Researcher: The target is the bacterial molybdopterin synthase sulfur carrier subunit, at a site made mostly of loops, with some strand and helix.

Its sequence is: MQIAVHCYGATRLHTGSDTLMLSLPEPATVADALAALASRSEAFAALLKQCAVAIGDELVRRTHPLKPGDELALLPPVAGG

The starting nanobody is: EVQLVESGGGVVQPGGSLRLSCAASGSTISGYLMAWYRQAPGKQRELVALIMPNGGAWSADSVKGRFTISRVNAKDTVYLQMNSLRPEDTALYYCYMIDIDSDDDEDYWGQGTLVTVSS

Predicted complex (target, then binder):
């Protein structure tokens, strides 16, 4: 399945883009998407552990099941971190 | 039973400030992500700010630099300090609580506190 990822704040430094696409096998969860992103570097993996994740305006758990075409927002902390 | 009770809403002039409070009962807020949402009349509900269990905070671009979320775990209370208020900030503000690392489907909403910004 194809998942769009919207990168905010410091996450853009690690992806080089405002948006990227992930291809994930079905079934997949938010945790699976985060693991695929985390493989890009150790620094990104550490940042992703501190991020909240949203689909639209809904904050989602790591165990949240993904649907094809879901758009994930990575919401990193902005205060000093 | 878990309850979230918001307070601190009211009527304020543009440029003014308000501080919203959300008191949790029936659970500690420790270990939970806490957030504020808002819904203006005729609009969809939107995420305004969140604070992670460890204190890391995020706020939407529309309120960045003006709104500050904080938490006091010893009081089981989350705050939203709203400065430089604008008419477009007029909305019903909701407190939200979720364990983002849990497998259960439980999340909790407050009933809301009304904020009106008008001249």
């Amino acid at each position: 399945m194809q998942i769009a990822v919207h990168c905010y704040g410091a996450t853009r430094l690690h992806t080089g883009s405002d948006t990227l696409m992930l291809s994930l096998p079905e079934p997949a969860t938010v945790a699976d998407a985060l693991a695929a992103l985390a493989s890009r570097s150790e620094a990104f993996a550490a940042l992703l552990k501190q991020c909240a994740v949203a689909i639209g305006d809904e904050l989602v758990r790591r165990t949240h099941p993904l649907k094809p075409g879901d758009e994930l927002a990575l919401l990193p902390p902005v205060a000093g971190g | 039973e878990v309850q979230l009770v918001e307070s601190g809403g009211g009527v304020v002039q543009p440029g003014g400030s308000l501080r919203l409070s959300c008191a949790a009962s029936g659970s500690t807020i420790s270990g939970y992500l806490m957030a504020w949402y808002r819904q203006a009349p005729g609009k969809q509900r939107e995420l305004v700010a969140l604070i992670m269990p460890n204190g890391g905070a995020w706020s939407a671009d529309s309120v960045k630099g003006r709104f500050t979320i904080s938490r006091v775990n010893a009081k089981d209370t989350v705050y939203l300090q709203m400065n430089s208020l604008r008419p477009e900030d007029t909305a019903l503000y909701y407190c939200y609580m979720i364990d983002i690392d849990s497998d259960d489907d439980e999340d909790y909403w407050g009933q809301g506190t009304l904020v009106t910004v008008s001249s």

How do they meet?

Modeller: The structures and binding outcomes here are all predictions, with no measured affinities behind them. Numbering runs sequentially along each chain, without an antibody scheme. The binder's framework residues Tyr37 and Leu47 meet target Asp57, while its Leu47, Leu50 and Tyr96 gather around target Leu59. CDR2 covers target Cys51, Ala52, Leu75 and Val78, and CDR3 runs along target Arg61 and Arg62. Each variant mutates the parent, the best binder so far.

Researcher: What happens with leucine 50 to valine and isoleucine 100 to tyrosine?

Modeller: Computed binding goes down. In the parent, Leu50 rests against target Ala52 and Leu59, and Ile100 in CDR3 shares a backbone hydrogen bond with target Arg62. The variant has no reliable placement, so its contacts are unknown and neither mutation can be singled out.

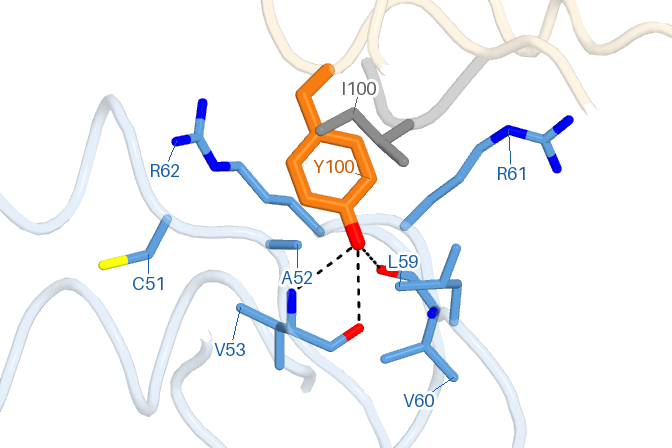
Isoleucine 100 to tyrosine, old side chain gray and new orange, with target Ala52, Val60, Arg62 and neighbours in blue. Here and below, any dashes link polar atoms that lie close in one sampled model; a bond that most other predictions lack is treated as absent in the text.

Researcher: And aspartate 99 to leucine?

Modeller: That is predicted to weaken binding. This CDR3 aspartate only grazes target Arg61, and the variant's position is uncertain. Losing a negative charge near arginine may matter, but so faint a contact explains little.

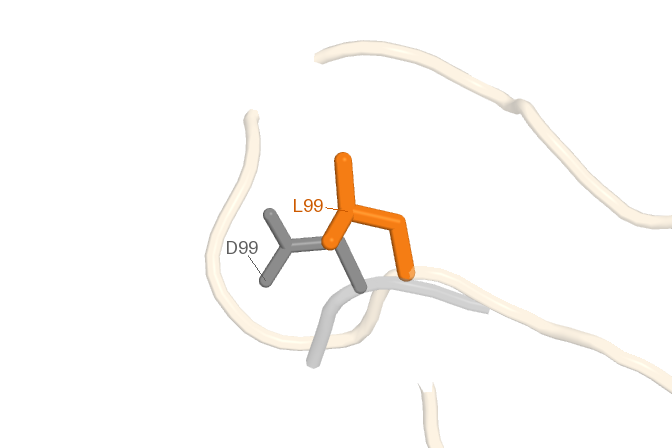
Aspartate 99 to leucine, with no target residue close enough to draw.

Researcher: What about leucine 33 to methionine with alanine 57 to tryptophan?

Modeller: Computed binding drops. Leu33 in CDR1 lightly brushes target Ala52 and Leu59, while Ala57 in CDR2 bonds backbone to backbone with target Val78. No dependable complex emerges. Tryptophan might crowd that pairing, though methionine could also contribute.

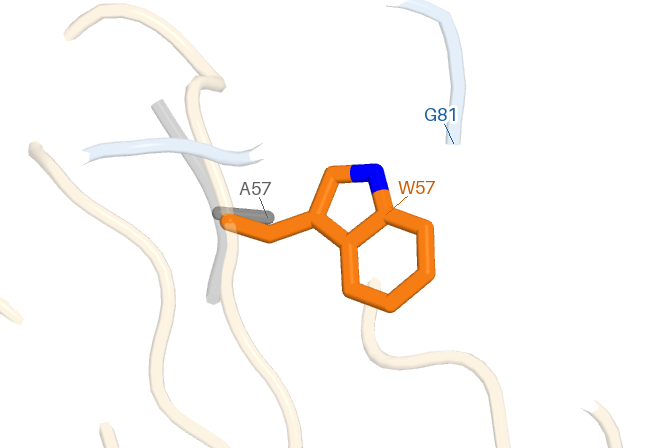
Alanine 57 to tryptophan, with target Gly81.

Researcher: Leucine 33 to lysine, alone?

Modeller: Computed binding goes down sharply, leaving no clear binding arrangement. Leucine's light contacts are with nonpolar target Ala52 and Leu59, so lysine probably brings a charge where nothing compensates for the water it sheds.

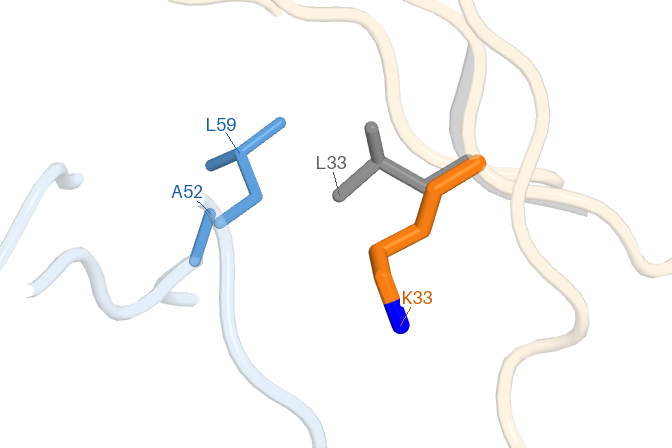
Leucine 33 to lysine, laid onto the parent's pose, with target Ala52 and Leu59.

Researcher: How does glycine 56 to phenylalanine fare?

Modeller: It is predicted to weaken binding. Gly56 in CDR2 just reaches target Pro77, and the variant cannot be placed reliably. The loop may need glycine's small size or backbone freedom.

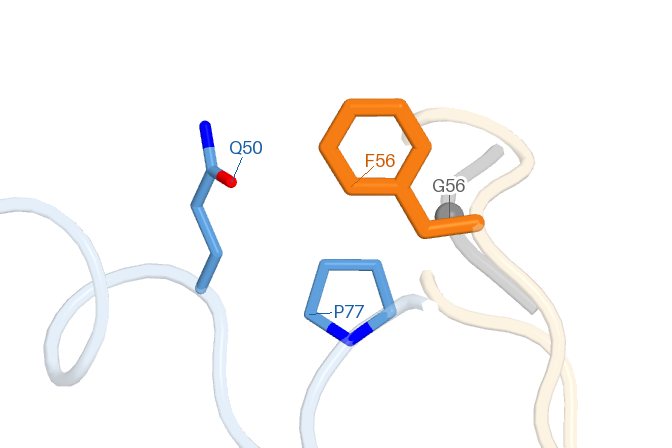
Glycine 56 to phenylalanine, with target Gln50 and Pro77.

Researcher: And glycine 56 to arginine with aspartate 105 to tryptophan?

Modeller: Computed binding falls steeply, and the new contacts are unresolved. Another large residue replaces the glycine beside target Pro77, while CDR3 loses an acid at the edge of target Arg61. Crowding and lost charge attraction are both plausible.

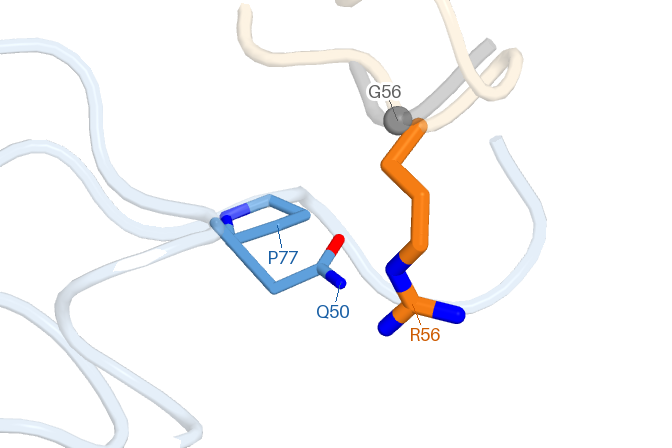
Glycine 56 to arginine, with target Gln50 and Pro77.

Researcher: What about aspartate 101 to tyrosine and aspartate 107 to lysine?

Modeller: Computed binding goes up, and this becomes the parent. In CDR3, Asp107 has no steady partner, whereas Lys107 forms a salt bridge with target Glu58. Tyr101 keeps the aspartate's light touch on target Arg62 and also brushes target Lys49. Elsewhere, binder Tyr37 gains contact with target Leu59, binder Ile98 shifts from target Arg61 to Val60, and the backbone of binder Ser102 bonds to target Thr63. The new charge pair is an appealing explanation, but the mutations arrive together.

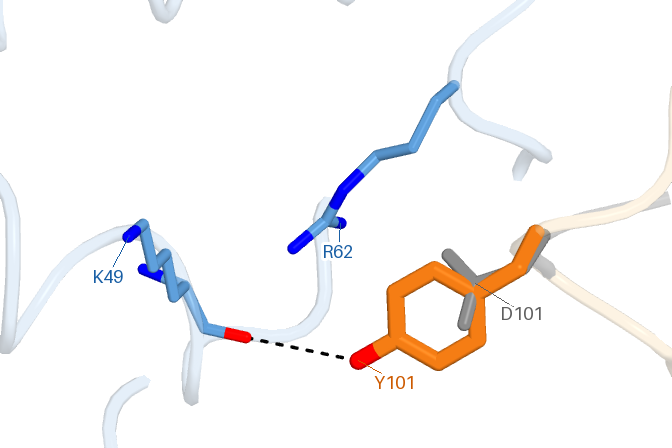
Aspartate 101 to tyrosine, with target Lys49 and Arg62.

Researcher: Tyrosine 96 to tryptophan?

Modeller: It is predicted to weaken binding greatly. Tyr96 in CDR3 lies against target Leu59, and the variant has no trustworthy placement. The larger double ring probably fits poorly among the side chains surrounding that leucine.

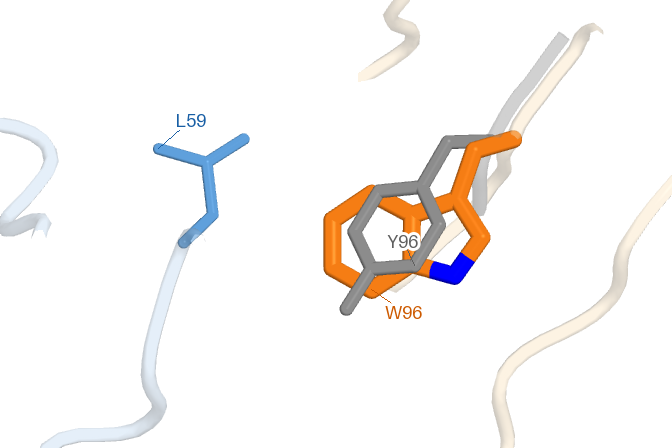
Tyrosine 96 to tryptophan, with target Leu59.

Researcher: What do leucine 50 to glutamate and serine 102 to glycine do?

Modeller: Computed binding goes far down, with no convincing complex. The parent's Leu50 covers target Ala52, Leu59 and Leu75, a greasy patch likely to disfavor a buried carboxylate. Glycine might also loosen the backbone that bonds to target Thr63.

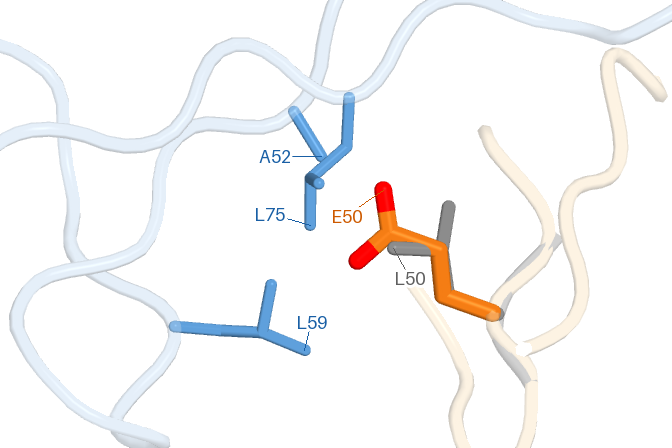
Leucine 50 to glutamate, laid onto the parent's pose, with target Ala52, Leu59 and Leu75.

Researcher: And alanine 35 to glutamate with isoleucine 100 to tyrosine?

Modeller: Computed binding drops sharply, and the arrangement is uncertain. Ala35 in CDR1 skims target Leu59, so glutamate may put a charge against that nonpolar residue. Tyrosine could disturb the backbone bond to target Arg62, but neither variant containing it isolates its effect.

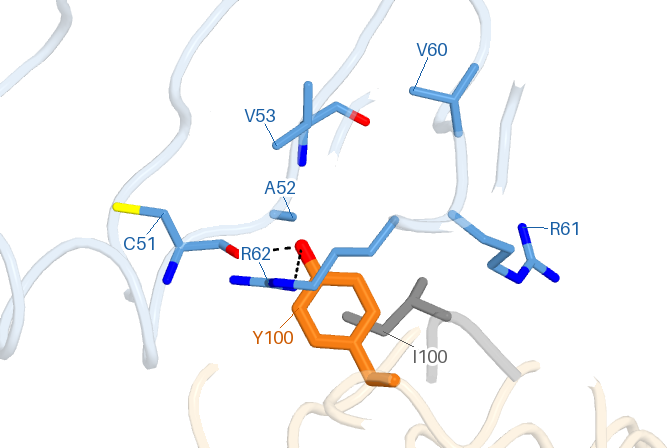
Isoleucine 100 to tyrosine, with target Ala52, Val60, Arg62 and neighbours.

Researcher: How about aspartate 103 to threonine and aspartate 104 to glutamine?

Modeller: The pair is predicted to strengthen binding and is carried forward. Before and after, both CDR3 positions lightly touch target Arg61, and 103 also grazes target Thr63. Binder Tyr96 gains a hydrogen bond to the backbone of target Leu59. Removing neighbouring acids may ease repulsion within the loop, though the local contacts don't explain the gain.

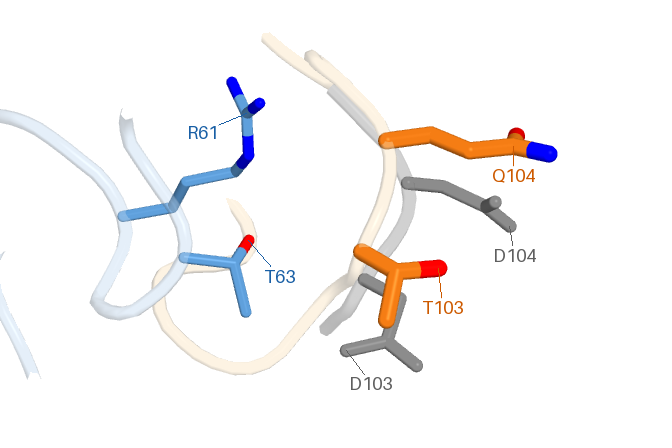
Aspartate 103 to threonine and aspartate 104 to glutamine, with target Arg61 and Thr63.

Researcher: Leucine 50 to isoleucine with tyrosine 101 to valine?

Modeller: Computed binding goes down steeply, with no dependable new contacts to inspect. Leu50 fits against target Ala52, Leu59 and Leu75, while Tyr101 skims target Lys49 and Arg62. Both replacements branch next to the backbone, which could alter packing or loop shape.

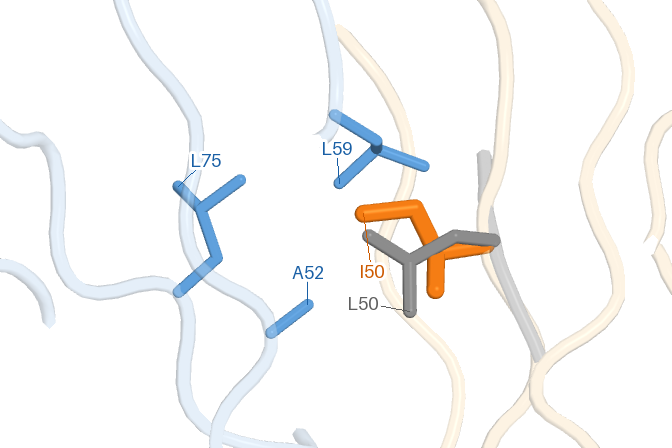
Leucine 50 to isoleucine, with target Ala52, Leu59 and Leu75.

Researcher: What about asparagine 54 to glycine and isoleucine 98 to valine?

Modeller: Together they are predicted to weaken binding greatly. In the parent, Asn54 in CDR2 hydrogen-bonds to target Gln50, and Ile98 leans on target Val60. The variant's placement is unclear, but shortening these side chains could sacrifice either interaction.

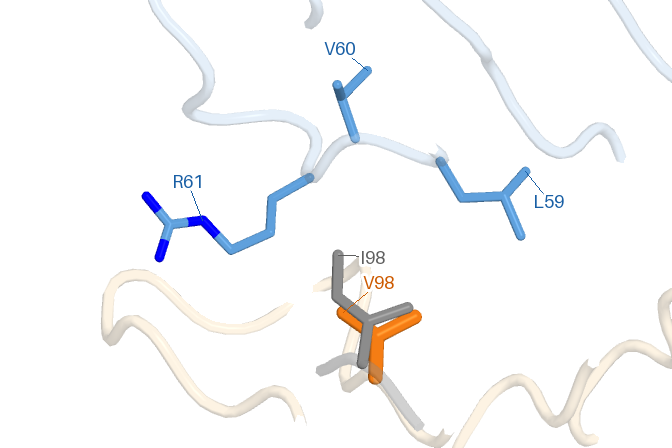
Isoleucine 98 to valine, with target Leu59, Val60 and Arg61.

Researcher: And serine 102 to alanine with lysine 107 to aspartate?

Modeller: Computed binding is about unchanged, so the parent stays. Ala102 keeps the backbone bond to target Thr63, but Asp107 loses the salt bridge to target Glu58. Binder Tyr96 also loses its bond to target Leu59, and binder Ile98 its contact with target Val60. Those losses don't explain a level result; the mutations may offset each other.

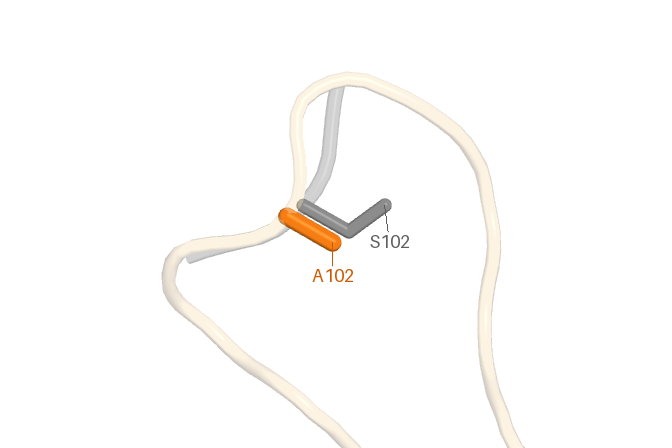
Serine 102 to alanine, with no target residue close enough to draw.

Researcher: Methionine 52 to leucine and asparagine 54 to aspartate?

Modeller: Computed binding falls a long way. Met52 in CDR2 lies across target Cys51 and Ala52, whereas Leu52 merely brushes target Gln50. Asp54 loses asparagine's hydrogen bond to that glutamine and finds no steady partner. Methionine's flexible reach and asparagine's neutral amide may both matter.

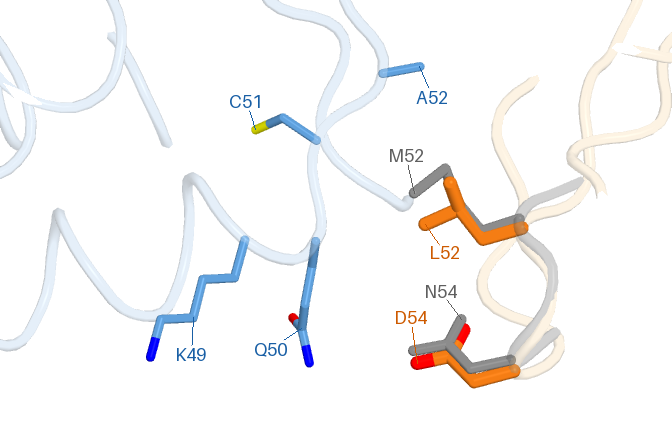
Methionine 52 to leucine and asparagine 54 to aspartate, with target Lys49, Gln50, Cys51 and Ala52.

Researcher: What does serine 102 to alanine do alone?

Modeller: Computed binding goes up, making this the parent. The bond to target Thr63 persists, since it uses the binder's backbone. No new contact explains the gain, though alanine may favor a suitable loop shape. This suggests that reverting Lys107 to aspartate cancels alanine's benefit in the earlier pair.

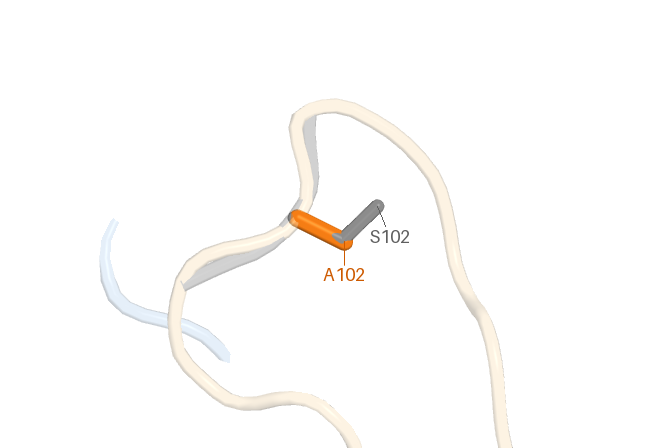
Serine 102 to alanine, with no target residue within drawing distance.

Researcher: And serine 59 to histidine with alanine 102 to proline?

Modeller: That is predicted to weaken binding severely, and no reliable complex results. Binder Ser59 in CDR2 grazes target Val78, where histidine may be too bulky. Proline restricts the backbone and removes its amide hydrogen, which could break the bond to target Thr63.

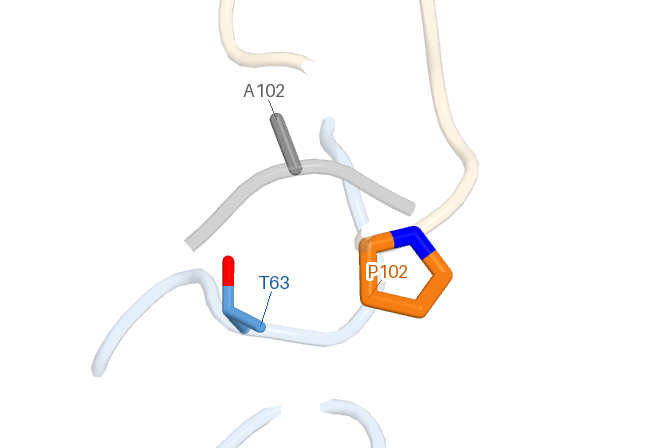
Alanine 102 to proline, with target Thr63.

Researcher: How about isoleucine 100 to methionine and threonine 103 to aspartate?

Modeller: Computed binding goes down. Met100 retains the backbone bond with target Arg62, and Asp103 the light contacts with target Arg61 and Thr63. Farther away, binder Trp58 loses contact with target Pro76. The local contacts don't reveal which mutation is responsible.

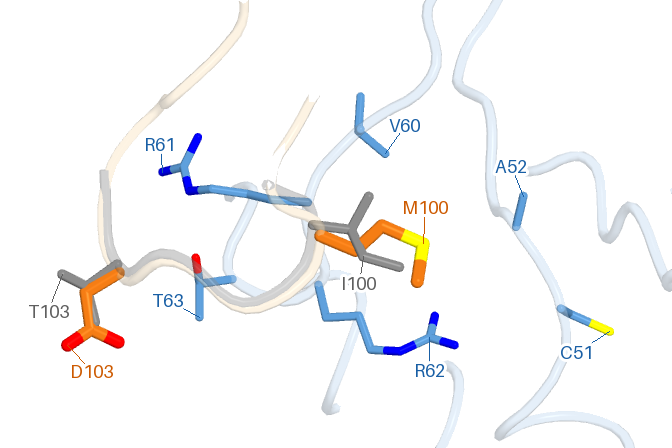
Isoleucine 100 to methionine and threonine 103 to aspartate, with target Arg61, Arg62, Thr63 and neighbours.

Researcher: Leucine 33 to isoleucine and leucine 50 to isoleucine?

Modeller: Computed binding drops greatly, and the variant cannot be positioned with confidence. Leu33 borders target Ala52 and Leu59, while Leu50 covers both, along with target Leu75. Isoleucine preserves size and nonpolar character, so shape probably matters at one or both positions.

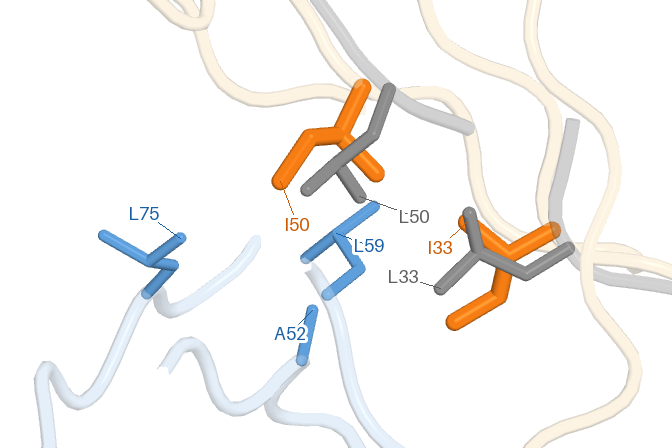
Leucines 33 and 50 to isoleucine, with target Ala52, Leu59 and Leu75.

Researcher: Which design is best overall?

Modeller: The one carrying Tyr101, Ala102, Thr103, Gln104 and Lys107, all in CDR3: EVQLVESGGGVVQPGGSLRLSCAASGSTISGYLMAWYRQAPGKQRELVALIMPNGGAWSADSVKGRFTISRVNAKDTVYLQMNSLRPEDTALYYCYMIDIYATQDEKYWGQGTLVTVSS

Its computed binding is far stronger than the starting design's, and its interface is predicted with moderate confidence.

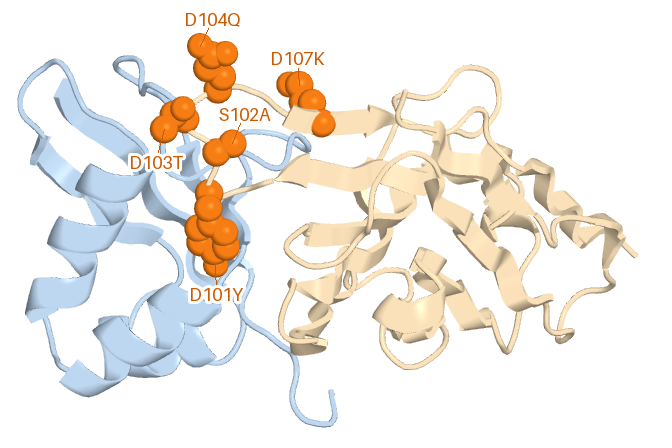
The final complex, target pale blue and binder pale orange, with side chains that differ from the start as orange spheres.

Researcher: What does this target want from a binder?

Modeller: The predictions favor a closely fitted nonpolar and aromatic centre. Binder Tyr37, Leu47, Leu50 and Tyr96 surround target Leu59, with Tyr37 also hydrogen-bonding to the target backbone. Binder Met52 covers target Cys51 and Ala52, binder Trp58 meets target Leu75, Pro76 and Val78, and binder Ile98 meets target Val60. Backbone hydrogen bonds join binder Ala57, Ile100 and Ala102 to target Val78, Arg62 and Thr63, respectively.

Around that centre, they favor a less acidic CDR3 with alanine at 102 and well-placed charges: binder Lys107 pairs with target Glu58, and binder Asp105 with target Arg61, while binder Tyr101 rests against target Arg62.

In the binder, they disfavor lysine at 33, bulk at 56, tryptophan at 96 and leucine at 99, so not every acid is dispensable. Less certainly, because the evidence comes from paired mutations, they argue against glutamate at 35, proline at 102, and replacing Leu50, Met52, Asn54 or Ile100, even with similar side chains.